# Mutating a nanobody against the helical face of Pcc1

The surface covered by the binder is largely helical, with nonpolar side chains lying among acidic, basic and polar ones. It belongs to Pcc1, a subunit of the KEOPS complex from Haloarculaceae, and the binder is a 122-residue nanobody.

Target sequence: MSSQLTVKAVDRDDDHYQVQFRETDDFDDLTTPDWARELAESELPGSDVQMGREETDEWRIQSVRVPADRVDGDGDAARKALQVVSLVTDHEMFESE

Starting nanobody: QVQLVETGGGLVQAGGSLRLSCAASGNISSFITLGWYRQAPGKQRELVAAIIGKRFLDYADSVQGRFTISRDNAKNAVYLQMNSLTPEDTAVYFCNAEKSFGGTPADEYSYWGQGTQVTVSS

Backbone model:
């Protein structure tokens, strides 16, 4: 089983770090549900989790945008992104698909 | 208020192993991140390993494959198994625990132990 979530890349733009959990963008549409958006904002204000669905209607994490003024460098951004992901992937709506 | 106490440090020959333990006075399941950092003389403190949430693991490149972080919620403890040690692993090792960032006062967000010395001789 090699589908365990890991950080694939960390890029920085103007105000955010973009923390990627997939090497390619396989989703036609990213459709983050409200419950996940609320979890991300609650855990890390200003953050944004990007999610999509595959054919099986299973949620998948694409990336997390992390406000640069909330973290100290790429490593910290990756750790904070994983904190958001841990809350989202543990949520009952994530697994109930 | 949570106190963290590291044990298990000491002197070891290169190629040897040590297991560090971090005992917490509070419930470690209430922390979103548990980790080990280290600091060698004249260097900045660096991340060694972390457990984020229930199962996500982050390791420094220099220790990947040699060190294993784990936790035991029943014993309120965090461990670092260190194998294939080299002199470059010589440092004071610190246990760290962090609460969820949102809604937590800054001075109650992160807790550190006092550290335990690991010395690897050639």

Numbering is sequential along each chain, rather than by an antibody scheme. All structures, and all gains or losses of binding, are computed rather than measured. Each candidate is made from and compared with the working design, the best so far, and its mutations are carried forward only where stated.

## Gly53His + Phe56Glu

The first candidate, Gly53His + Phe56Glu in CDR2, is predicted to bind more weakly than the starting design. Neither can be placed reliably on the target, so contacts offer no explanation.

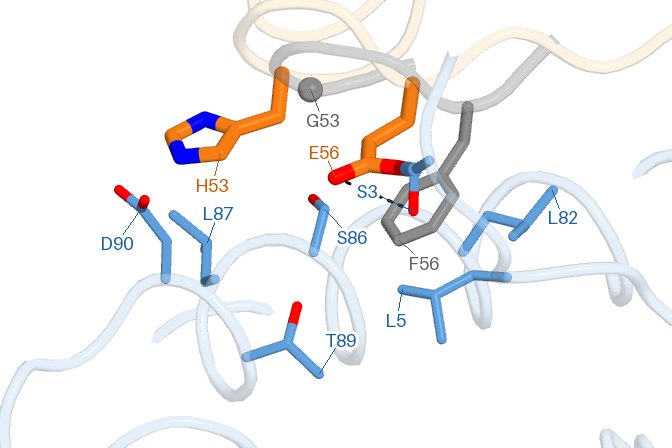
Gly53His and Phe56Glu near target Leu5, Leu82 and Ser86, with old side chains gray, new ones orange and target residues blue. The close-ups each come from a single predicted structure, whose polar contacts are dashed; the text counts only contacts that most of the models share.

## Asp58Asn + Tyr109Glu

Carrying Asp58Asn + Tyr109Glu, the binder is impaired in predicted binding. CDR2 loses a negative charge and CDR3 gains one, but the binding mode remains unresolved.

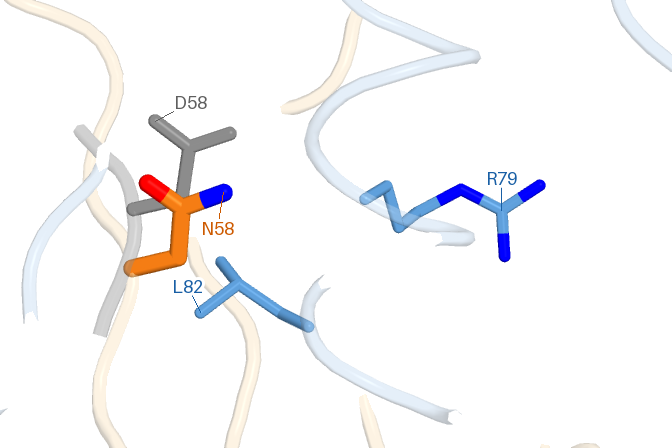
Asp58Asn beside target Arg79 and Leu82.

## Gly53Thr + Phe56Met + Ser100Gly

With Gly53Thr + Phe56Met + Ser100Gly, the binder is expected to hold the target less firmly. These CDR2 and CDR3 mutations again give no dependable structure to interpret.

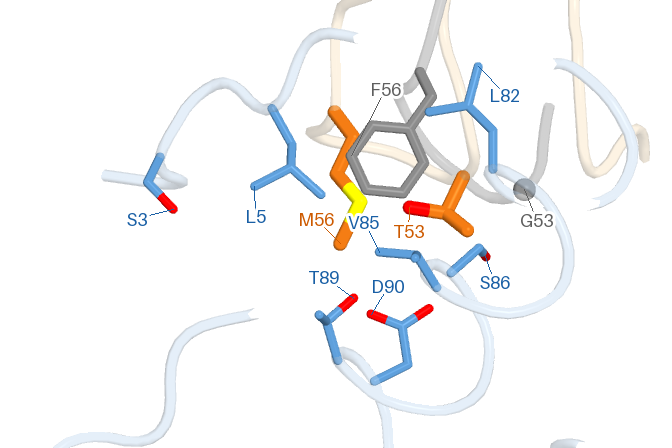
Gly53Thr and Phe56Met near target Leu5, Val85 and Ser86.

## Leu57Ile + Asp58Leu

Incorporating Leu57Ile + Asp58Leu is predicted to boost affinity greatly, and this candidate becomes the working design. The binder now has a well-defined pose, in which Leu58 of CDR2 rests against target Ala78, Arg79 and Leu82. Binder Ile57 makes no persistent contact. Leucine probably suits this patch, including the aliphatic stem of the arginine, better than aspartate or asparagine does, although the two mutations are not separated.

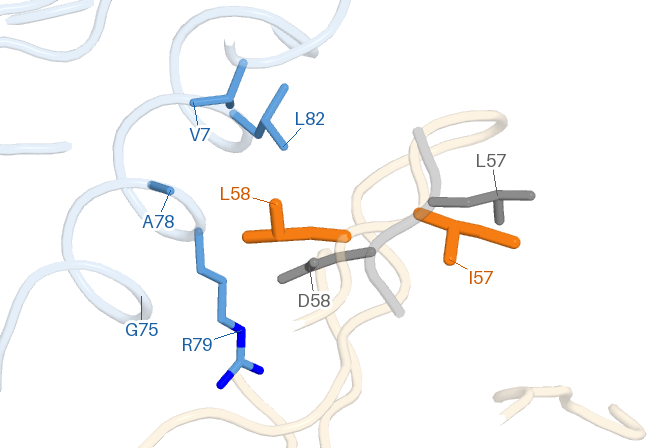
Leu57Ile and Asp58Leu with target Ala78, Arg79 and Leu82.

## Phe56Tyr + Lys99Arg + Phe101Gln

The Phe56Tyr + Lys99Arg + Phe101Gln candidate is computed to bind about as strongly as the working design. Binder Tyr56 preserves the ring's packing against target Leu5, Leu82, Val85 and Ser86 and adds a hydrogen bond to Thr89. In CDR3, Gln101 retains the backbone hydrogen bond to target Glu43 but loses contact with Pro45, while position 99 stays disengaged. Gains and losses may cancel.

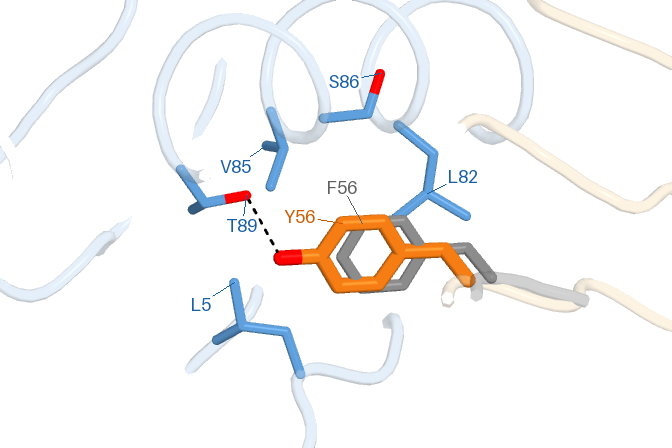
Phe56Tyr among target Leu5, Leu82, Val85, Ser86 and Thr89.

## Leu58Ile + Ser100Gly

Carrying Leu58Ile + Ser100Gly, the binder is severely impaired in predicted binding, and its placement becomes uncertain. Glycine removes the binder serine that hydrogen-bonds to target Glu43. Isoleucine branches closer to the backbone than leucine and may fit poorly against target Ala78, Arg79 and Leu82. Either could be responsible.

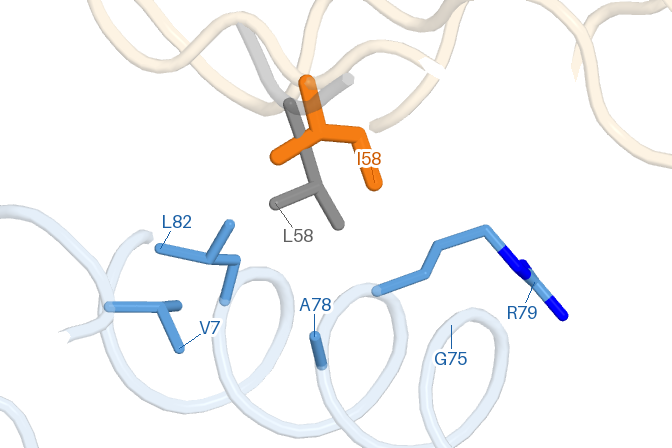
Leu58Ile beside target Ala78, Arg79 and Leu82.

## Gly35Arg + Ile52Thr + Ser100Thr

With Gly35Arg + Ile52Thr + Ser100Thr, the modelled binder holds the target far less firmly and has no reliable pose. Binder Gly35 grazes target Arg79, so an arginine there could bring crowding and repulsion. Binder Ile52, which lies against target Arg79, Leu82 and Gln83, becomes smaller and more polar, and Thr100 may disturb the bond to target Glu43.

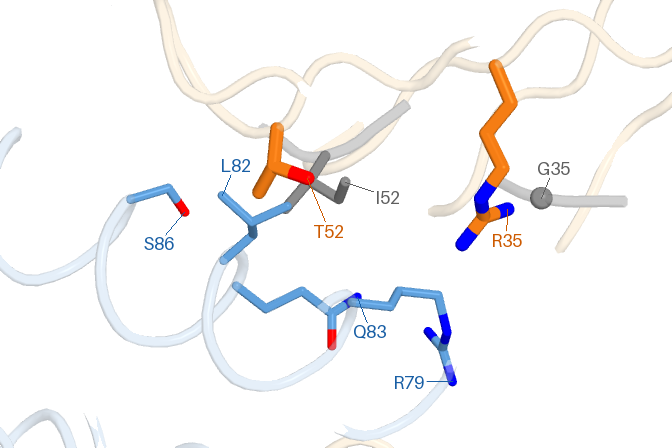
Gly35Arg and Ile52Thr near target Arg79, Leu82 and Gln83.

## Thr33Asp + Lys99Arg + Thr104Gly

Incorporating Thr33Asp + Lys99Arg + Thr104Gly leaves predicted affinity essentially unaltered. In CDR1, Asp33 replaces the threonine's hydrogen bond to target Arg79 with a salt bridge and also bonds to Gln83. Binder Arg99 only brushes target Glu43, and position 104 remains out of contact. The cost of desolvating a carboxylate may offset the new pairing.

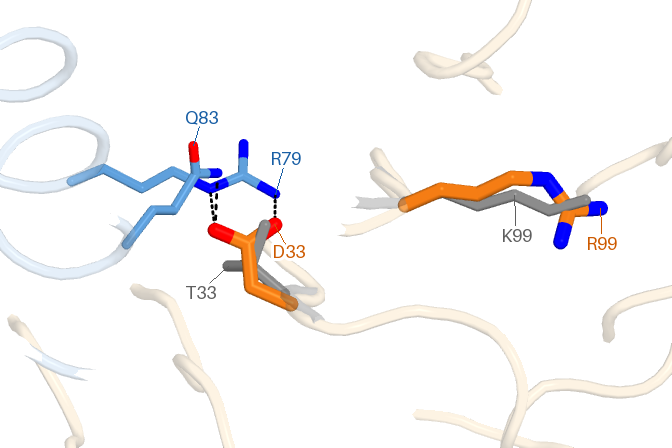
Thr33Asp and Lys99Arg with target Arg79 and Gln83.

## Ile52Trp + Arg55His

The Ile52Trp + Arg55His candidate is predicted to bind far more weakly than the working design, with no settled pose. Tryptophan is probably too bulky for the isoleucine's place against the helix. Histidine, short and mostly neutral, is unlikely to maintain the salt bridge from binder Arg55 to target Asp90.

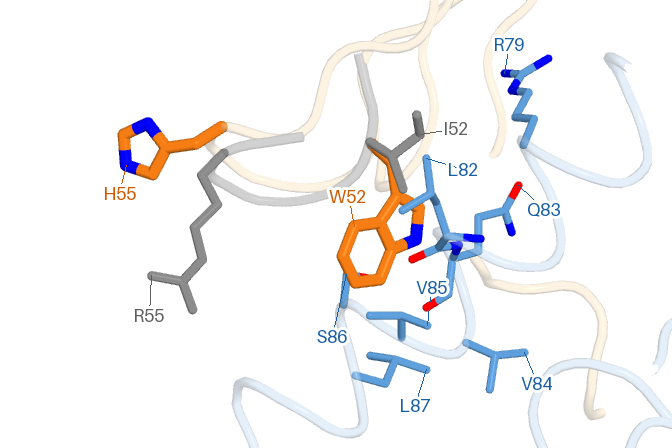
Ile52Trp and Arg55His, laid onto the earlier pose, near target Leu82, Gln83 and Ser86.

## Ile32Thr + Ile52Asn

Carrying Ile32Thr + Ile52Asn, the binder is greatly impaired in computed binding, and its pose shifts. Binder position 32 leaves target Leu87, and position 52 leaves target Arg79, Leu82 and Gln83; both now merely skim the surface around Ser86. Hydrogen bonds to target Asp76 and Arg79 also disappear. The nonpolar side chains appear to help keep the binder in register.

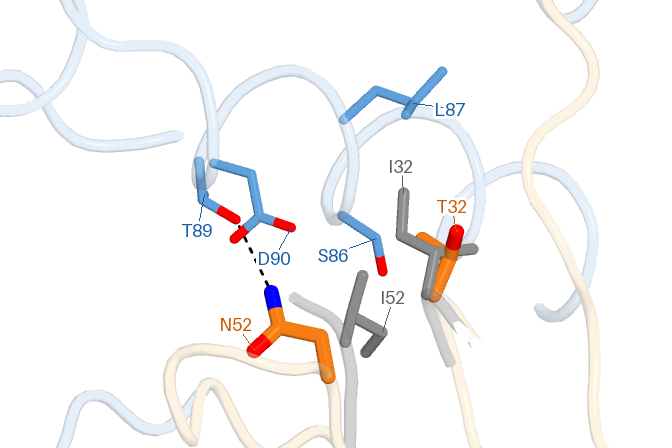
Ile32Thr and Ile52Asn near target Ser86, Leu87, Thr89 and Asp90, with the old binder laid onto the new pose.

## Ile52His + Leu58Ile + Phe101Asn

With Ile52His + Leu58Ile + Phe101Asn, the binder is expected to hold the target much less firmly. The mutations alter both the CDR2 packing around target Leu82 and the CDR3 packing against target Glu43 and Pro45. No trustworthy structure emerges to show which matters most.

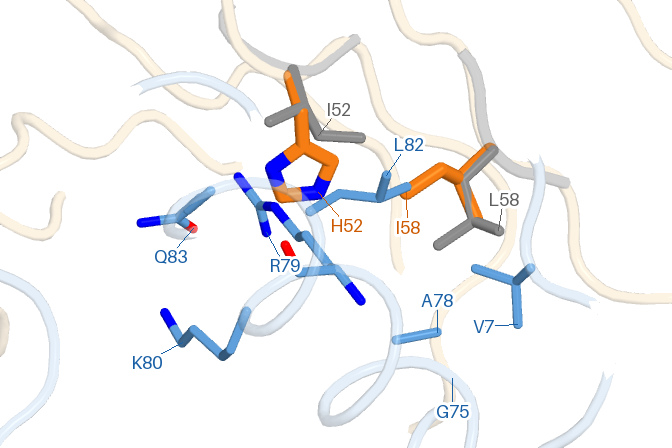
Ile52His and Leu58Ile, laid onto the earlier pose, beside target Ala78, Arg79, Leu82 and Gln83.

## Ser30Arg + Thr33Ser

Incorporating Ser30Arg + Thr33Ser boosts predicted affinity, and both CDR1 mutations are kept. Ser33 retains the hydrogen bond to target Arg79 but gives up the threonine's packing. Binder Ile32 now reaches target Gln83, and binder Glu98 forms a salt bridge with target Arg79. Removing a methyl group may let these neighbours settle. Binder Arg30 has no lasting contact, although its charge could favor this acidic target.

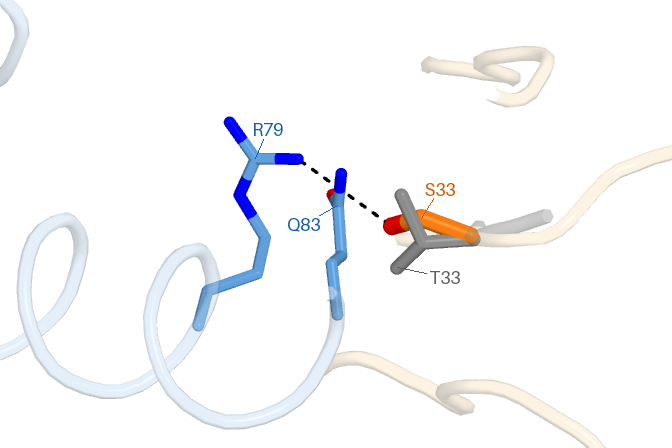
Thr33Ser beside target Arg79 and Gln83.

## Ser33Ile + Gly102Ile

The Ser33Ile + Gly102Ile candidate is computed to bind far more weakly than the new working design. Binder Ile33 meets target Arg79 and Gln83 without the serine's hydrogen bond, and binder Ala50 loses its contact with that arginine. In CDR3, Ile102 turns a glancing contact with target Ser42 and Glu43 into packing and a backbone hydrogen bond. Disruption around target Arg79 plausibly outweighs this gain.

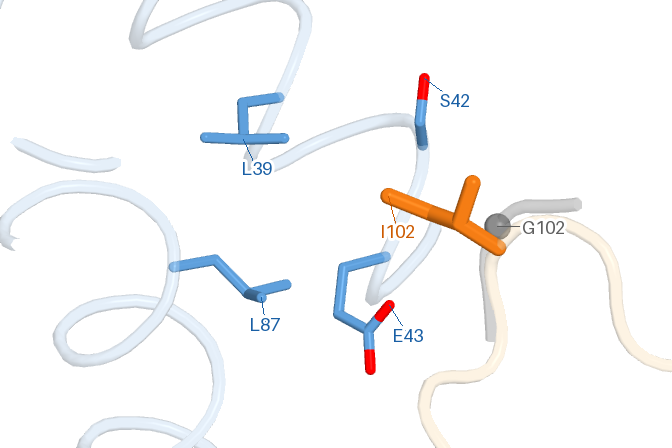
Gly102Ile among target Leu39, Ser42, Glu43 and Leu87.

## Ser33Thr + Gly53Pro + Phe101Leu

Carrying Ser33Thr + Gly53Pro + Phe101Leu, the binder is heavily impaired in predicted binding. Its Thr33 touches target Gln83 but lacks the bond to Arg79, its Leu101 moves from target Glu43 to Leu87, and its Ile32 loses its packing. New links from binder Pro53 to target Ser86 and from binder Lys54 to target Asp90 do not compensate. Threonine makes the missing bond in an earlier working design, so the other mutations probably contribute.

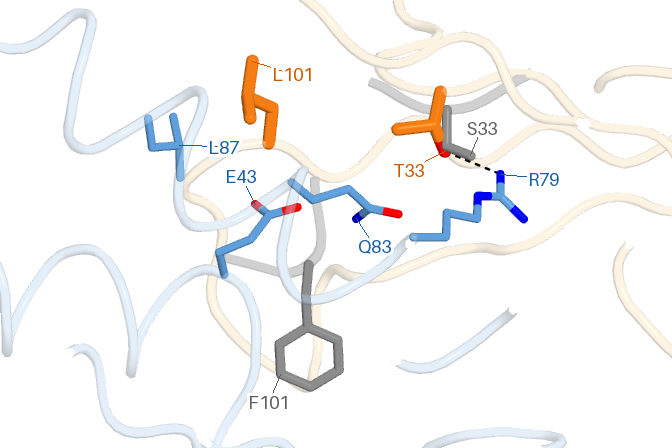
Ser33Thr and Phe101Leu near target Glu43, Arg79, Gln83 and Leu87, with the old binder laid onto the new pose.

## Phe56Arg + Leu58Met + Phe101Arg

With Phe56Arg + Leu58Met + Phe101Arg, the modelled binder holds the target less firmly. Binder Arg56 abandons the ring's largely nonpolar site for target Gln4 and Thr89, and Met58 keeps target Ala78 and Arg79 but loses Leu82. Binder Arg101 preserves the backbone bond to target Glu43, so reduced packing around target Leu82 seems the likelier cause.

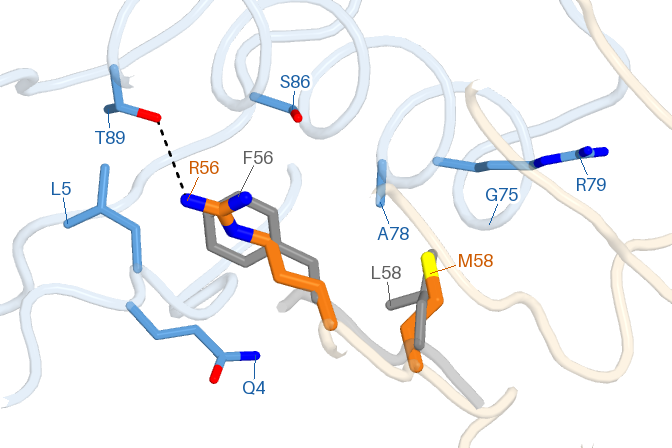
Phe56Arg and Leu58Met with target Gln4, Ala78, Arg79 and Thr89.

## Gly103Ile

Incorporating Gly103Ile is predicted to raise affinity, and the mutation joins the working design. Neither residue contacts the target steadily. Elsewhere, target Arg79 gains a backbone hydrogen bond with binder Ser33 and loses its salt bridge with binder Glu98. These contacts do not clearly explain the gain; replacing glycine may stiffen CDR3.

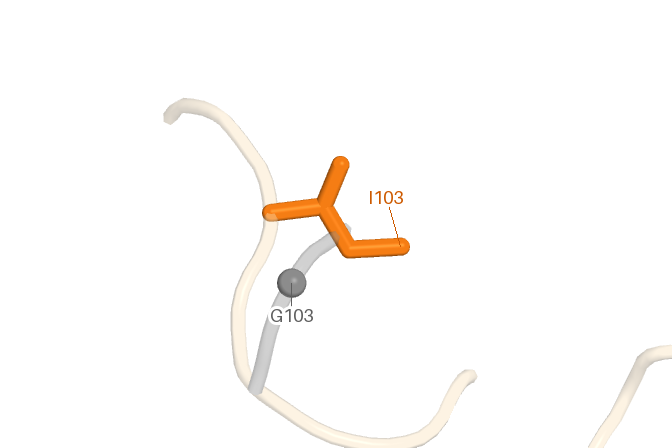
Gly103Ile, with no target residue near enough to be drawn.

## Ile52Val + Phe101Leu + Gly102Ala

The Ile52Val + Phe101Leu + Gly102Ala candidate is predicted to bind more strongly than the working design and replaces it. Binder Val52 releases target Arg79 but stays against Leu82 and Gln83. In CDR3, Leu101 sheds the ring's packing while keeping the backbone bond to target Glu43. Binder Ala102 settles against target Ser42 and Glu43, bonding to the latter through its backbone, and binder Ile103 takes over the contact with target Leu87. CDR3 may fit more closely, although no mutation can be credited alone.

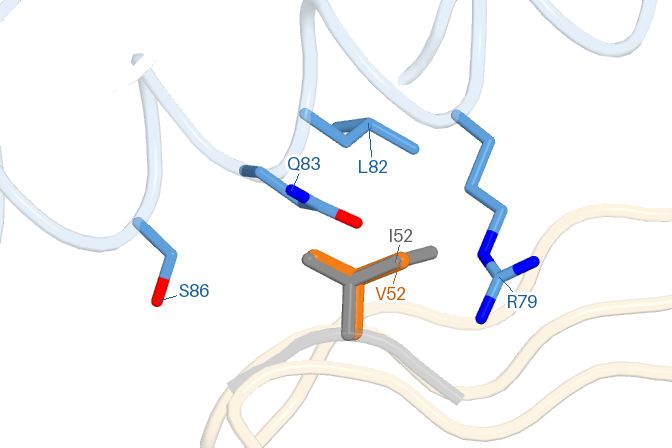
Ile52Val beside target Arg79, Leu82, Gln83 and Ser86.

## What Pcc1 asks of a binder

The best design overall carries Ser30Arg + Thr33Ser + Ile52Val + Leu57Ile + Asp58Leu + Phe101Leu + Gly102Ala + Gly103Ile. It is predicted to bind far more strongly than the starting nanobody, with a confidently modelled interface.

Final sequence: QVQLVETGGGLVQAGGSLRLSCAASGNISRFISLGWYRQAPGKQRELVAAIVGKRFILYADSVQGRFTISRDNAKNAVYLQMNSLTPEDTAVYFCNAEKSLAITPADEYSYWGQGTQVTVSS

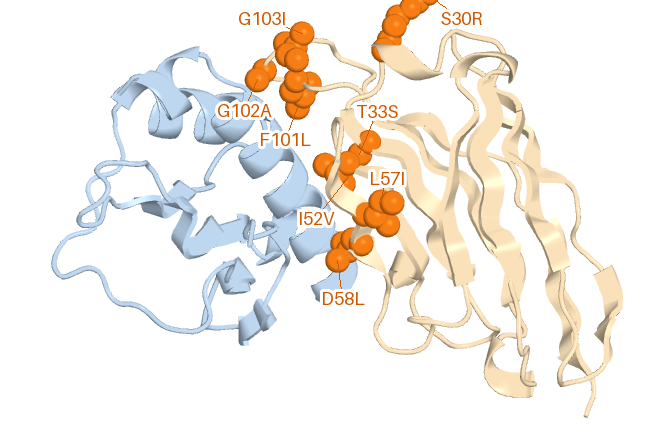
The final complex, with the target pale blue, the binder pale orange and side chains that differ from the start as orange spheres.

The predictions favor nonpolar CDR2 side chains around target Leu82: leucine at binder position 58, valine or isoleucine at 52, and phenylalanine or tyrosine at 56. Further along the helix, binder Arg55 pairs with target Asp90, and binder Ile32 and Ile103 cover target Leu87.

They also favor hydrogen-bonding partners for target Arg79, supplied by a small serine at binder position 33 and by the unvaried Tyr37 and Asn96. Target Glu43 is held by binder Ser100 and the backbone of positions 101 and 102, where the side chain at 101 can vary and alanine suits 102.

The predictions disfavor candidates with polar or bulky residues at binder position 52, isoleucine at 33 or 58, no ring at 56, or replacements for Arg55 or Ser100. Each of these changes is seen only alongside other mutations, so its individual cost remains an inference.